Researcher: The target is a phage antirepressor N-terminal domain-containing protein from Corynebacterium, possibly just one domain of it.

Target sequence: MAEAVEVDGEPYVVFRPLVESIGLDYASQFTKLKGKSWATVVKSTTVGGDGRNREMTAINIKTLTMWLATIDEDRVNETSRPLVVAYQNEVA

Starting minibinder: SIMSEEEKEIIKKLVEMVDDPSVLDILLRQLREVAEGKEKEYIKELRRKLRFAKRAKKLAKKTGADPIVVNALVNARLYQIKEELKEKLAQ

Backbone model:
Amino acid sequence: MAEAVEVDGEPYVVFRPLVESIGLDYASQFTKLKGKSWATVVKSTTVGGDGRNREMTAINIKTLTMWLATIDEDRVNETSRPLVVAYQNEVA
Amino acid sequence: SIMSEEEKEIIKKLVEMVDDPSVLDILLRQLREVAEGKEKEYIKELRRKLRFAKRAKKLAKKTGADPIVVNALVNARLYQIKEELKEKLAQ
């Protein structure tokens, strides 16, 4: 299941695990996302399994749809690439 | 169609709450049965677009894609379908 959190009653997706699972570089994707007018990026704090606070970046679903539509499919890992291409073709 | 406006509104609310593509398809089918004219055609188109969500799971099994990726793609597509439904039917 995708890691999801709720912010003000709205579902958000934790960004780093998604980026890494799709095979992209987190730092570069985060930097690109912060520069986009359509992106909503928030910090979310959760308690990890060791009891320590973890800060993680989360994006709302609207931002997720745009991010997926705009990533470079040539950079996506081979297991995910057919899915990303199929998604981009569906939304184009 | 004998469905009241009240029942139609209940179905629309349920659609917004649903995260499962199969359940969403059932709700859209029910809504299509009571819709007329352009609304019926729009709902038919949304059900067709929902096939991506069903196919994404099958494709992931073939490629070995991480469930995190599959779930993100499905959620993104469901969101777009729900937003389109609200726009087309809310007038």

Modeller: Every structure and outcome here comes from computer prediction, and none is confirmed by experiment.

Researcher: Does F52W+V69G+A76H make the binder less effective?

Modeller: Yes, predicted binding is far weaker, with no reliable docking. In the starting design, our reference, binder F52 rests on target A86, Y87 and E90, binder V69 on target S21 and I22, and binder A76 on target L64, T65 and Y87. Glycine removes a side chain and destabilizes helices, while the other swaps add bulk. Any could be responsible.

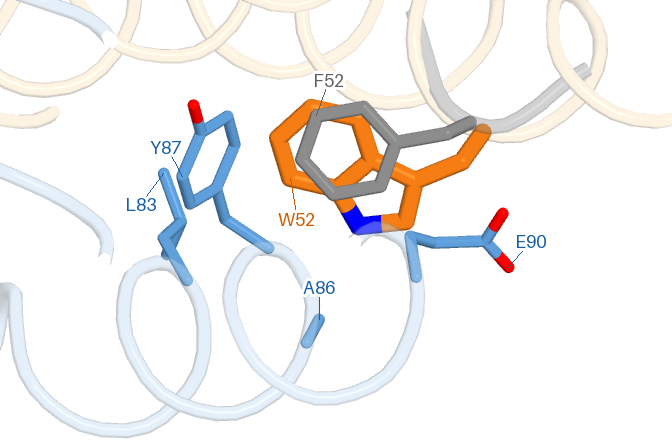
F52W overlaid on the reference pose near target L83, A86, Y87 and E90, with the old side chain gray, the new one orange and target residues blue. Here and below, any dashes link polar atoms that lie close in one sampled model; a bond that most other predictions lack is treated as absent in the text.

Researcher: Does F52E alone compromise binding?

Modeller: No, it roughly matches the reference in the prediction. The ring's contacts in the binder's third helix disappear, and the glutamate sits near the like-charged target E90. That ring seems dispensable, but the reference stays.

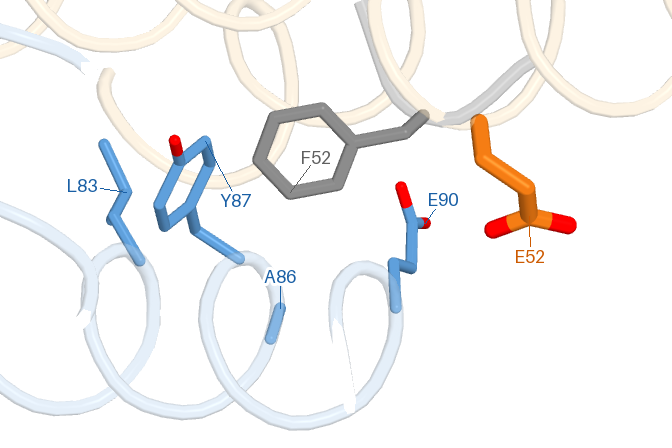
F52E beside target L83, A86, Y87 and E90.

Researcher: Which way does A65R push binding?

Modeller: Sharply downward, as computed. Binder A65 sits in the loop before the fourth helix, against target L83. With arginine, no dependable complex emerges, suggesting that a long, charged side chain cannot fit this hydrophobic spot.

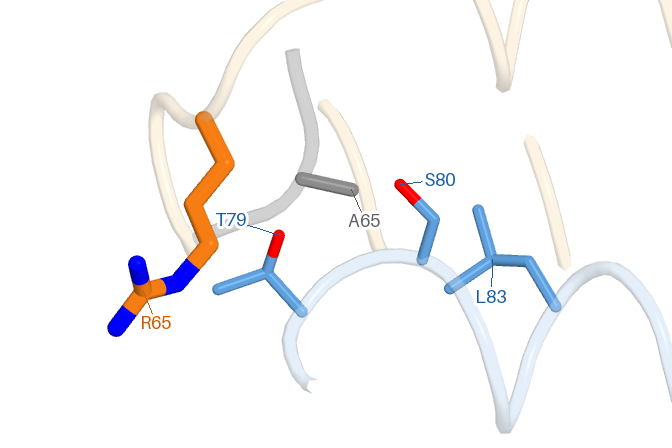
A65R overlaid on the reference pose near target T79, S80 and L83.

Researcher: Is the binder less effective with I68F+V69T+A76K?

Modeller: Yes, it is expected to be much less effective, and its placement becomes uncertain. Binder I68 lies against target P17, L18 and S21, where a ring may fit poorly. Threonine adds polarity beside target I22, and lysine brings charge toward target L64. Their effects can't be separated.

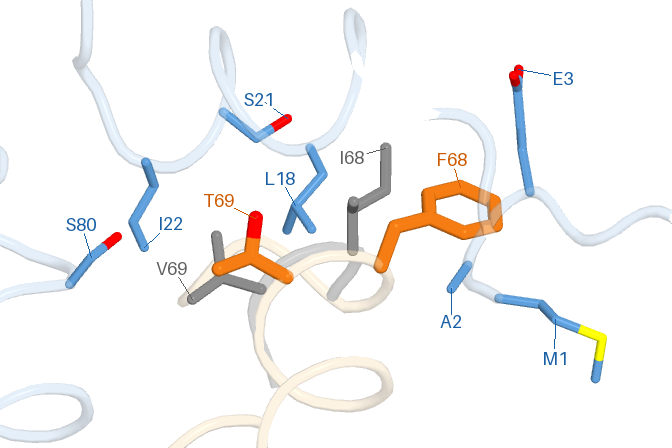
I68F and V69T overlaid on the reference pose near target A2, L18, S21 and I22.

Researcher: Does D66T+P67D+L73M cost anything against the reference?

Modeller: No, modelled binding is about equal. Binder T66 still touches target S21 but loses the aspartate's hydrogen bond, and position 67 has no steady contact either way. Binder M73 keeps leucine's contacts with target L68, L83 and Y87 and adds V84, as suits a flexible hydrophobic chain. Binder R48 also gains a salt bridge to target E90, yet nothing is carried forward.

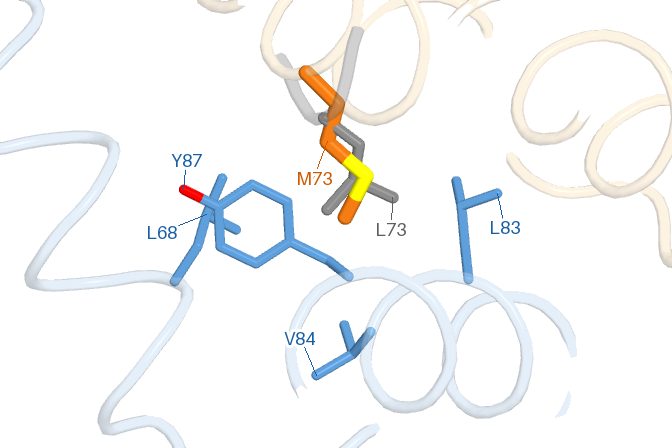
L73M among target L68, L83, V84 and Y87.

Researcher: In which direction does R77Q move binding?

Modeller: Predicted binding stays put. Binder R77, in the fourth helix, touches target V91 and forms a salt bridge with E90, whereas glutamine only grazes target Y87. The bridge apparently contributes little, perhaps because water competes for those charges.

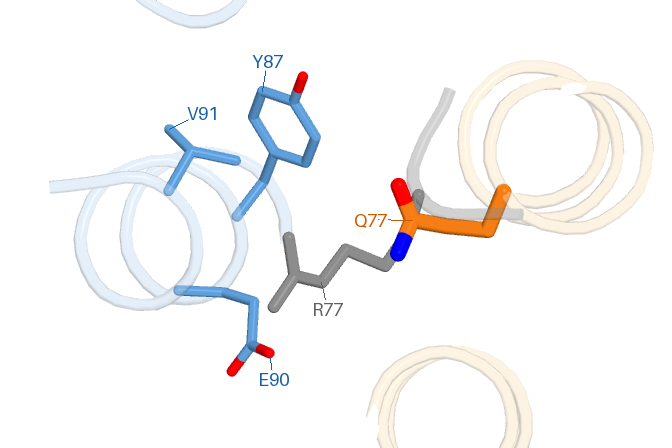
R77Q near target Y87, E90 and V91.

Researcher: Does L59I make the binder less effective?

Modeller: No, it is computed to be about as effective. Both side chains reach from the binder's third helix to target P82 and L83. Some contacts shift elsewhere, but this patch seems to accept either hydrophobic shape. The reference keeps leucine.

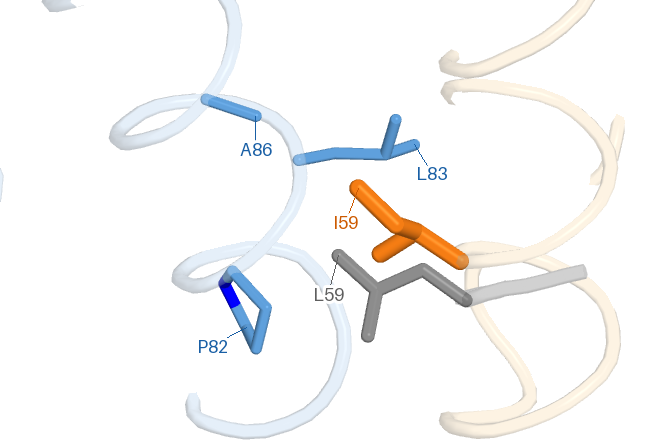
L59I beside target P82, L83 and A86.

Researcher: Does A60Y+I68Y+Q80S compromise binding?

Modeller: Yes, severely in the prediction, leaving no trustworthy pose. Binder A60 only brushes target L83, and binder I68 lies by target L18, so large rings could crowd either place. Binder Q80 touches target T65 and hydrogen-bonds to Y87, which serine may be too short to reach. The blame can't be assigned.

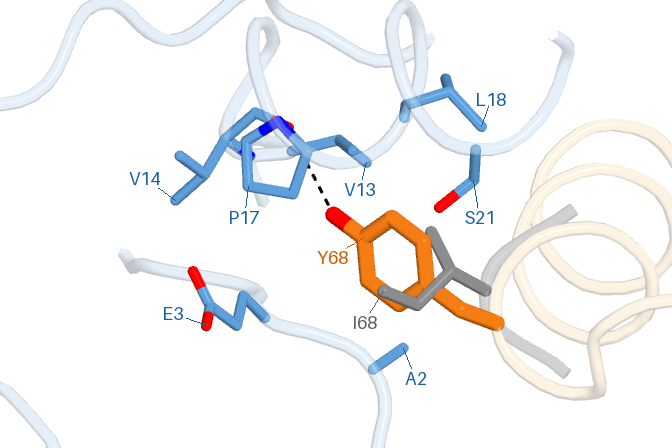
I68Y near target A2, P17, L18 and S21.

Researcher: Where does G64S+A72R+Q80H take binding?

Modeller: Far downward, the prediction says, without a settled arrangement. Binder A72 nestles against target L18 and L64, an unlikely home for arginine. But the variant also replaces a flexible loop glycine near target T79 and the glutamine bonded to target Y87, so arginine is only one suspect.

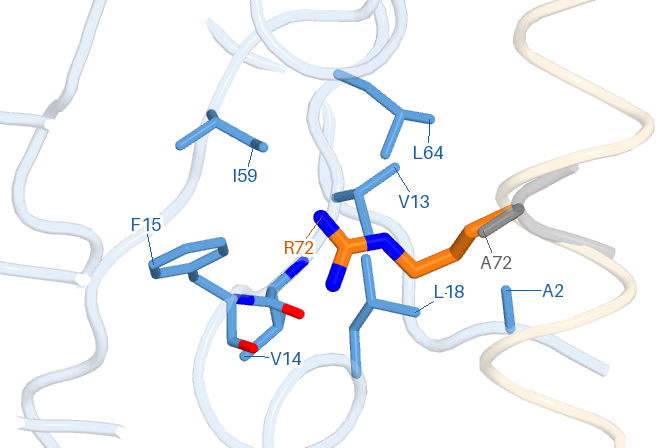
A72R overlaid on the reference pose near target V13, F15, L18 and L64.

Researcher: Does N71S leave the binder less effective?

Modeller: No, it is predicted to be more effective, and this variant becomes the reference. Binder N71, in the fourth helix, touches target M1 and A2. Serine keeps those contacts and hydrogen-bonds to the backbone of A2, which binder I68 now also reaches. The shorter polar side chain plausibly lets the target's N-terminus settle closer.

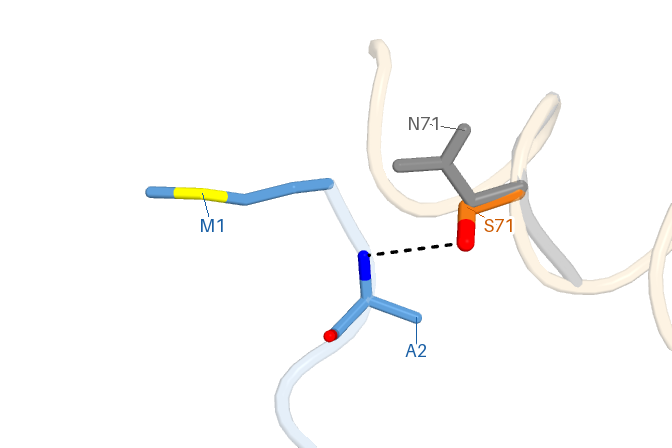
N71S beside target M1 and A2.

Researcher: Does F52Y+A65S+L73N compromise binding against this reference?

Modeller: Yes, the expected loss is large, with no credible docking. Binder A65 and L73 both touch target L83, and L73 also meets target L68, V84 and Y87. Making both polar probably spoils that hydrophobic contact, although tyrosine near target E90 can't be cleared.

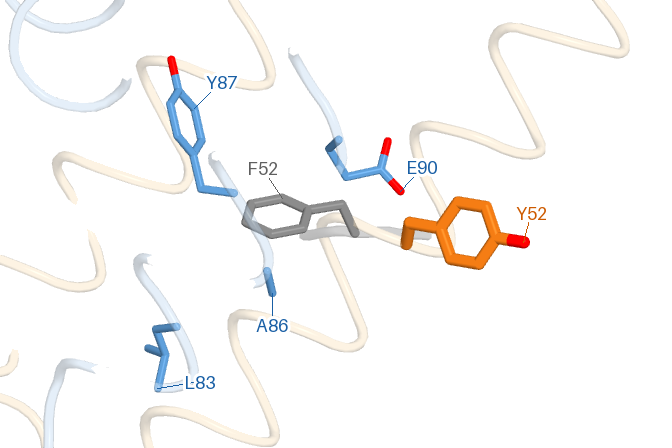
F52Y overlaid on the reference pose near target L83, A86, Y87 and E90.

Researcher: Which way does K38E+F52E+Q80D push binding?

Modeller: Upward in the prediction, so all three swaps join N71S in the reference. Binder position 38 has no steady target contact before or after, E52 only skims target E90, and D80 keeps the hydrogen bond to target Y87 while leaving T65. Binder R48 replaces R77 as the salt-bridge partner of target E90, and binder A60 and L73 gain contact with target L83 and V84, respectively. F52E alone was neutral earlier, and these contacts don't single out a cause.

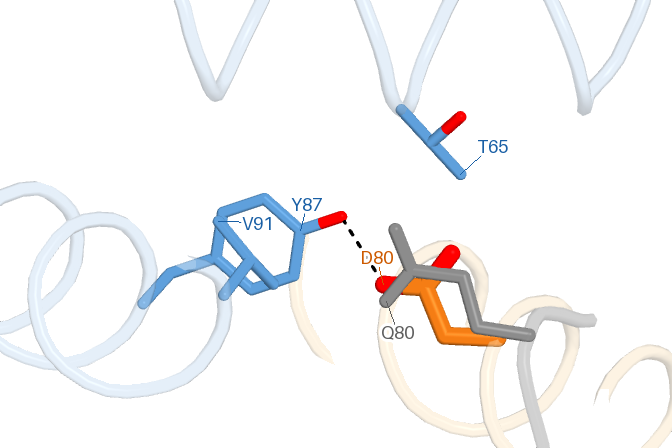
Q80D near target T65, Y87 and V91.

Researcher: Is the binder less effective with K49E+D66E+I68L?

Modeller: Yes, far less by the modelled result, and its position is unresolved. Binder K49 lies just within reach of target E90, so glutamate could repel it. Lengthening binder D66 may disturb its hydrogen bond to target S21, and leucine changes the shape presented to target P17 and L18. Even conservative swaps can be costly in combination.

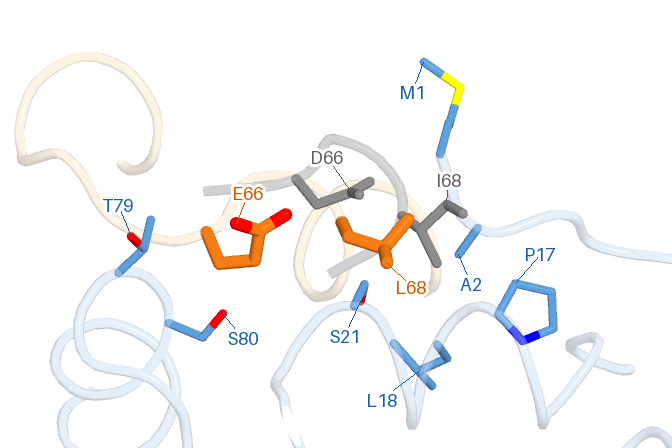
I68L and D66E near target P17, L18, S21 and T79.

Researcher: Does L73I compromise binding?

Modeller: No, it is predicted to match the reference, which stands. Isoleucine meets the same target residues, L68, L83, V84 and Y87. As with methionine, hydrophobic character seems to matter more here than exact shape.

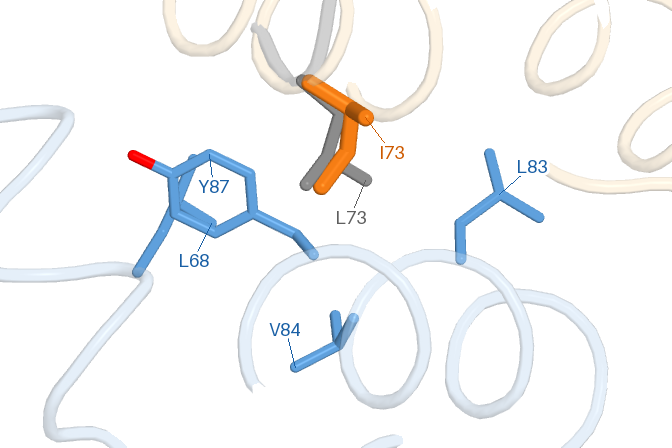
L73I among target L68, L83, V84 and Y87.

Researcher: In which direction does G64N+A76Q+Y79Q move binding?

Modeller: Computed binding falls steeply, with no convincing complex. Binder A76 sits close against target T65 and Y87, where glutamine may lack room. Binder Y79 covers target I61, K62 and T65, and glutamine offers less hydrophobic surface. The loop glycine by target T79 changes too, so the cause remains open.

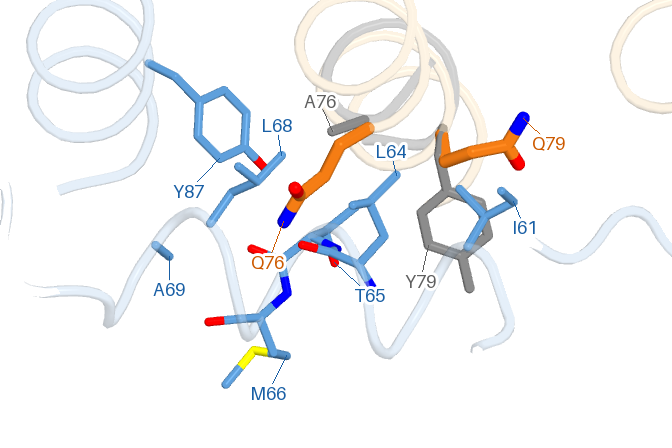
A76Q and Y79Q overlaid on the reference pose near target I61, L64, T65 and Y87.

Researcher: Does M3F+L73I+R77Y make the binder less effective?

Modeller: No, it should be about equally effective, so the reference holds. Binder position 3 makes no steady contact either way. Binder I73 keeps the hydrophobic patch but loses target Y87. Binder Y77 gives up arginine's hydrogen bond to the backbone of target A86 and leans on Y87 and E90, again suggesting a tolerant position.

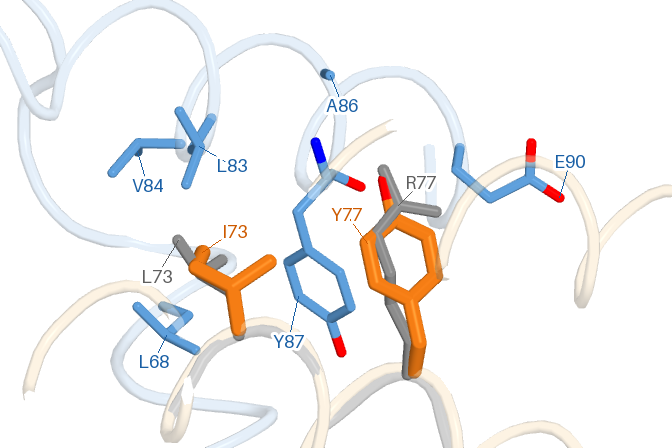
L73I and R77Y near target L68, L83, V84, A86, Y87 and E90.

Researcher: Does A65V+A72V+R77A compromise binding?

Modeller: Yes, heavily in the prediction, and the binder docks differently. Binder residue 65 moves from target L83 to I61, and residue 72 from target L18 and L64 to L68, L83 and V84. Residue 77 leaves target A86 and Y87 and only grazes M1 and A2. The valines may be too bulky for the original fit, though neither is tested alone.

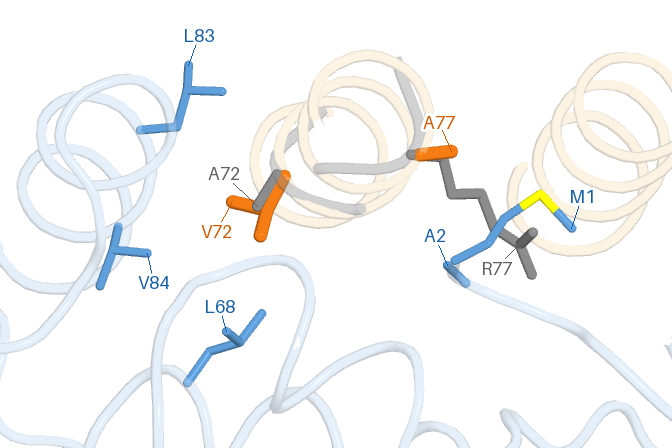
A72V and R77A, with the old binder overlaid on the new pose, near target M1, A2, L68, L83 and V84.

Researcher: Which design is best overall?

Modeller: The one carrying K38E+F52E+N71S+Q80D. It has a confidently modelled interface and is predicted to bind far better than the start.

Final sequence: SIMSEEEKEIIKKLVEMVDDPSVLDILLRQLREVAEGEEKEYIKELRRKLREAKRAKKLAKKTGADPIVVSALVNARLYDIKEELKEKLAQ

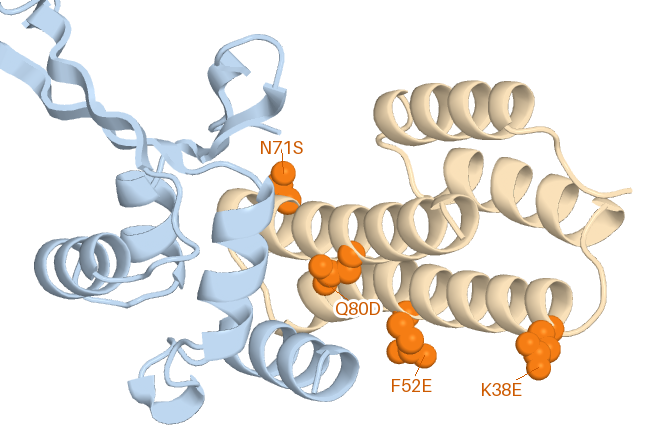
The final complex, with the target pale blue, the binder pale orange and side chains that differ from the start as orange spheres.

Researcher: What does this target want from a binder?

Modeller: The predictions favor a close hydrophobic fit, mostly from the binder's fourth helix. Binder I68, V69 and A72 cover the target surface around L18, S21, I22 and L64, while binder L59, A60, A65 and L73 gather around target L83. Position 59 accepts leucine or isoleucine, and 73 also takes methionine. Binder Y79 covers target I61, K62 and T65.

Around that core, the favored design hydrogen-bonds binder T63 to the backbone of target T79, D66 to target S21 and D80 to target Y87. Serine is preferred over asparagine at binder 71, although its contact with target A2 isn't evident in the final model. Positions 52 and 77 look more forgiving.

The predictions argue against enlarging the binder's alanines at 65, 72 and 76, replacing I68 or V69, or making 73 polar. Only A65R shows such a loss alone, so the other warnings rest on combined swaps.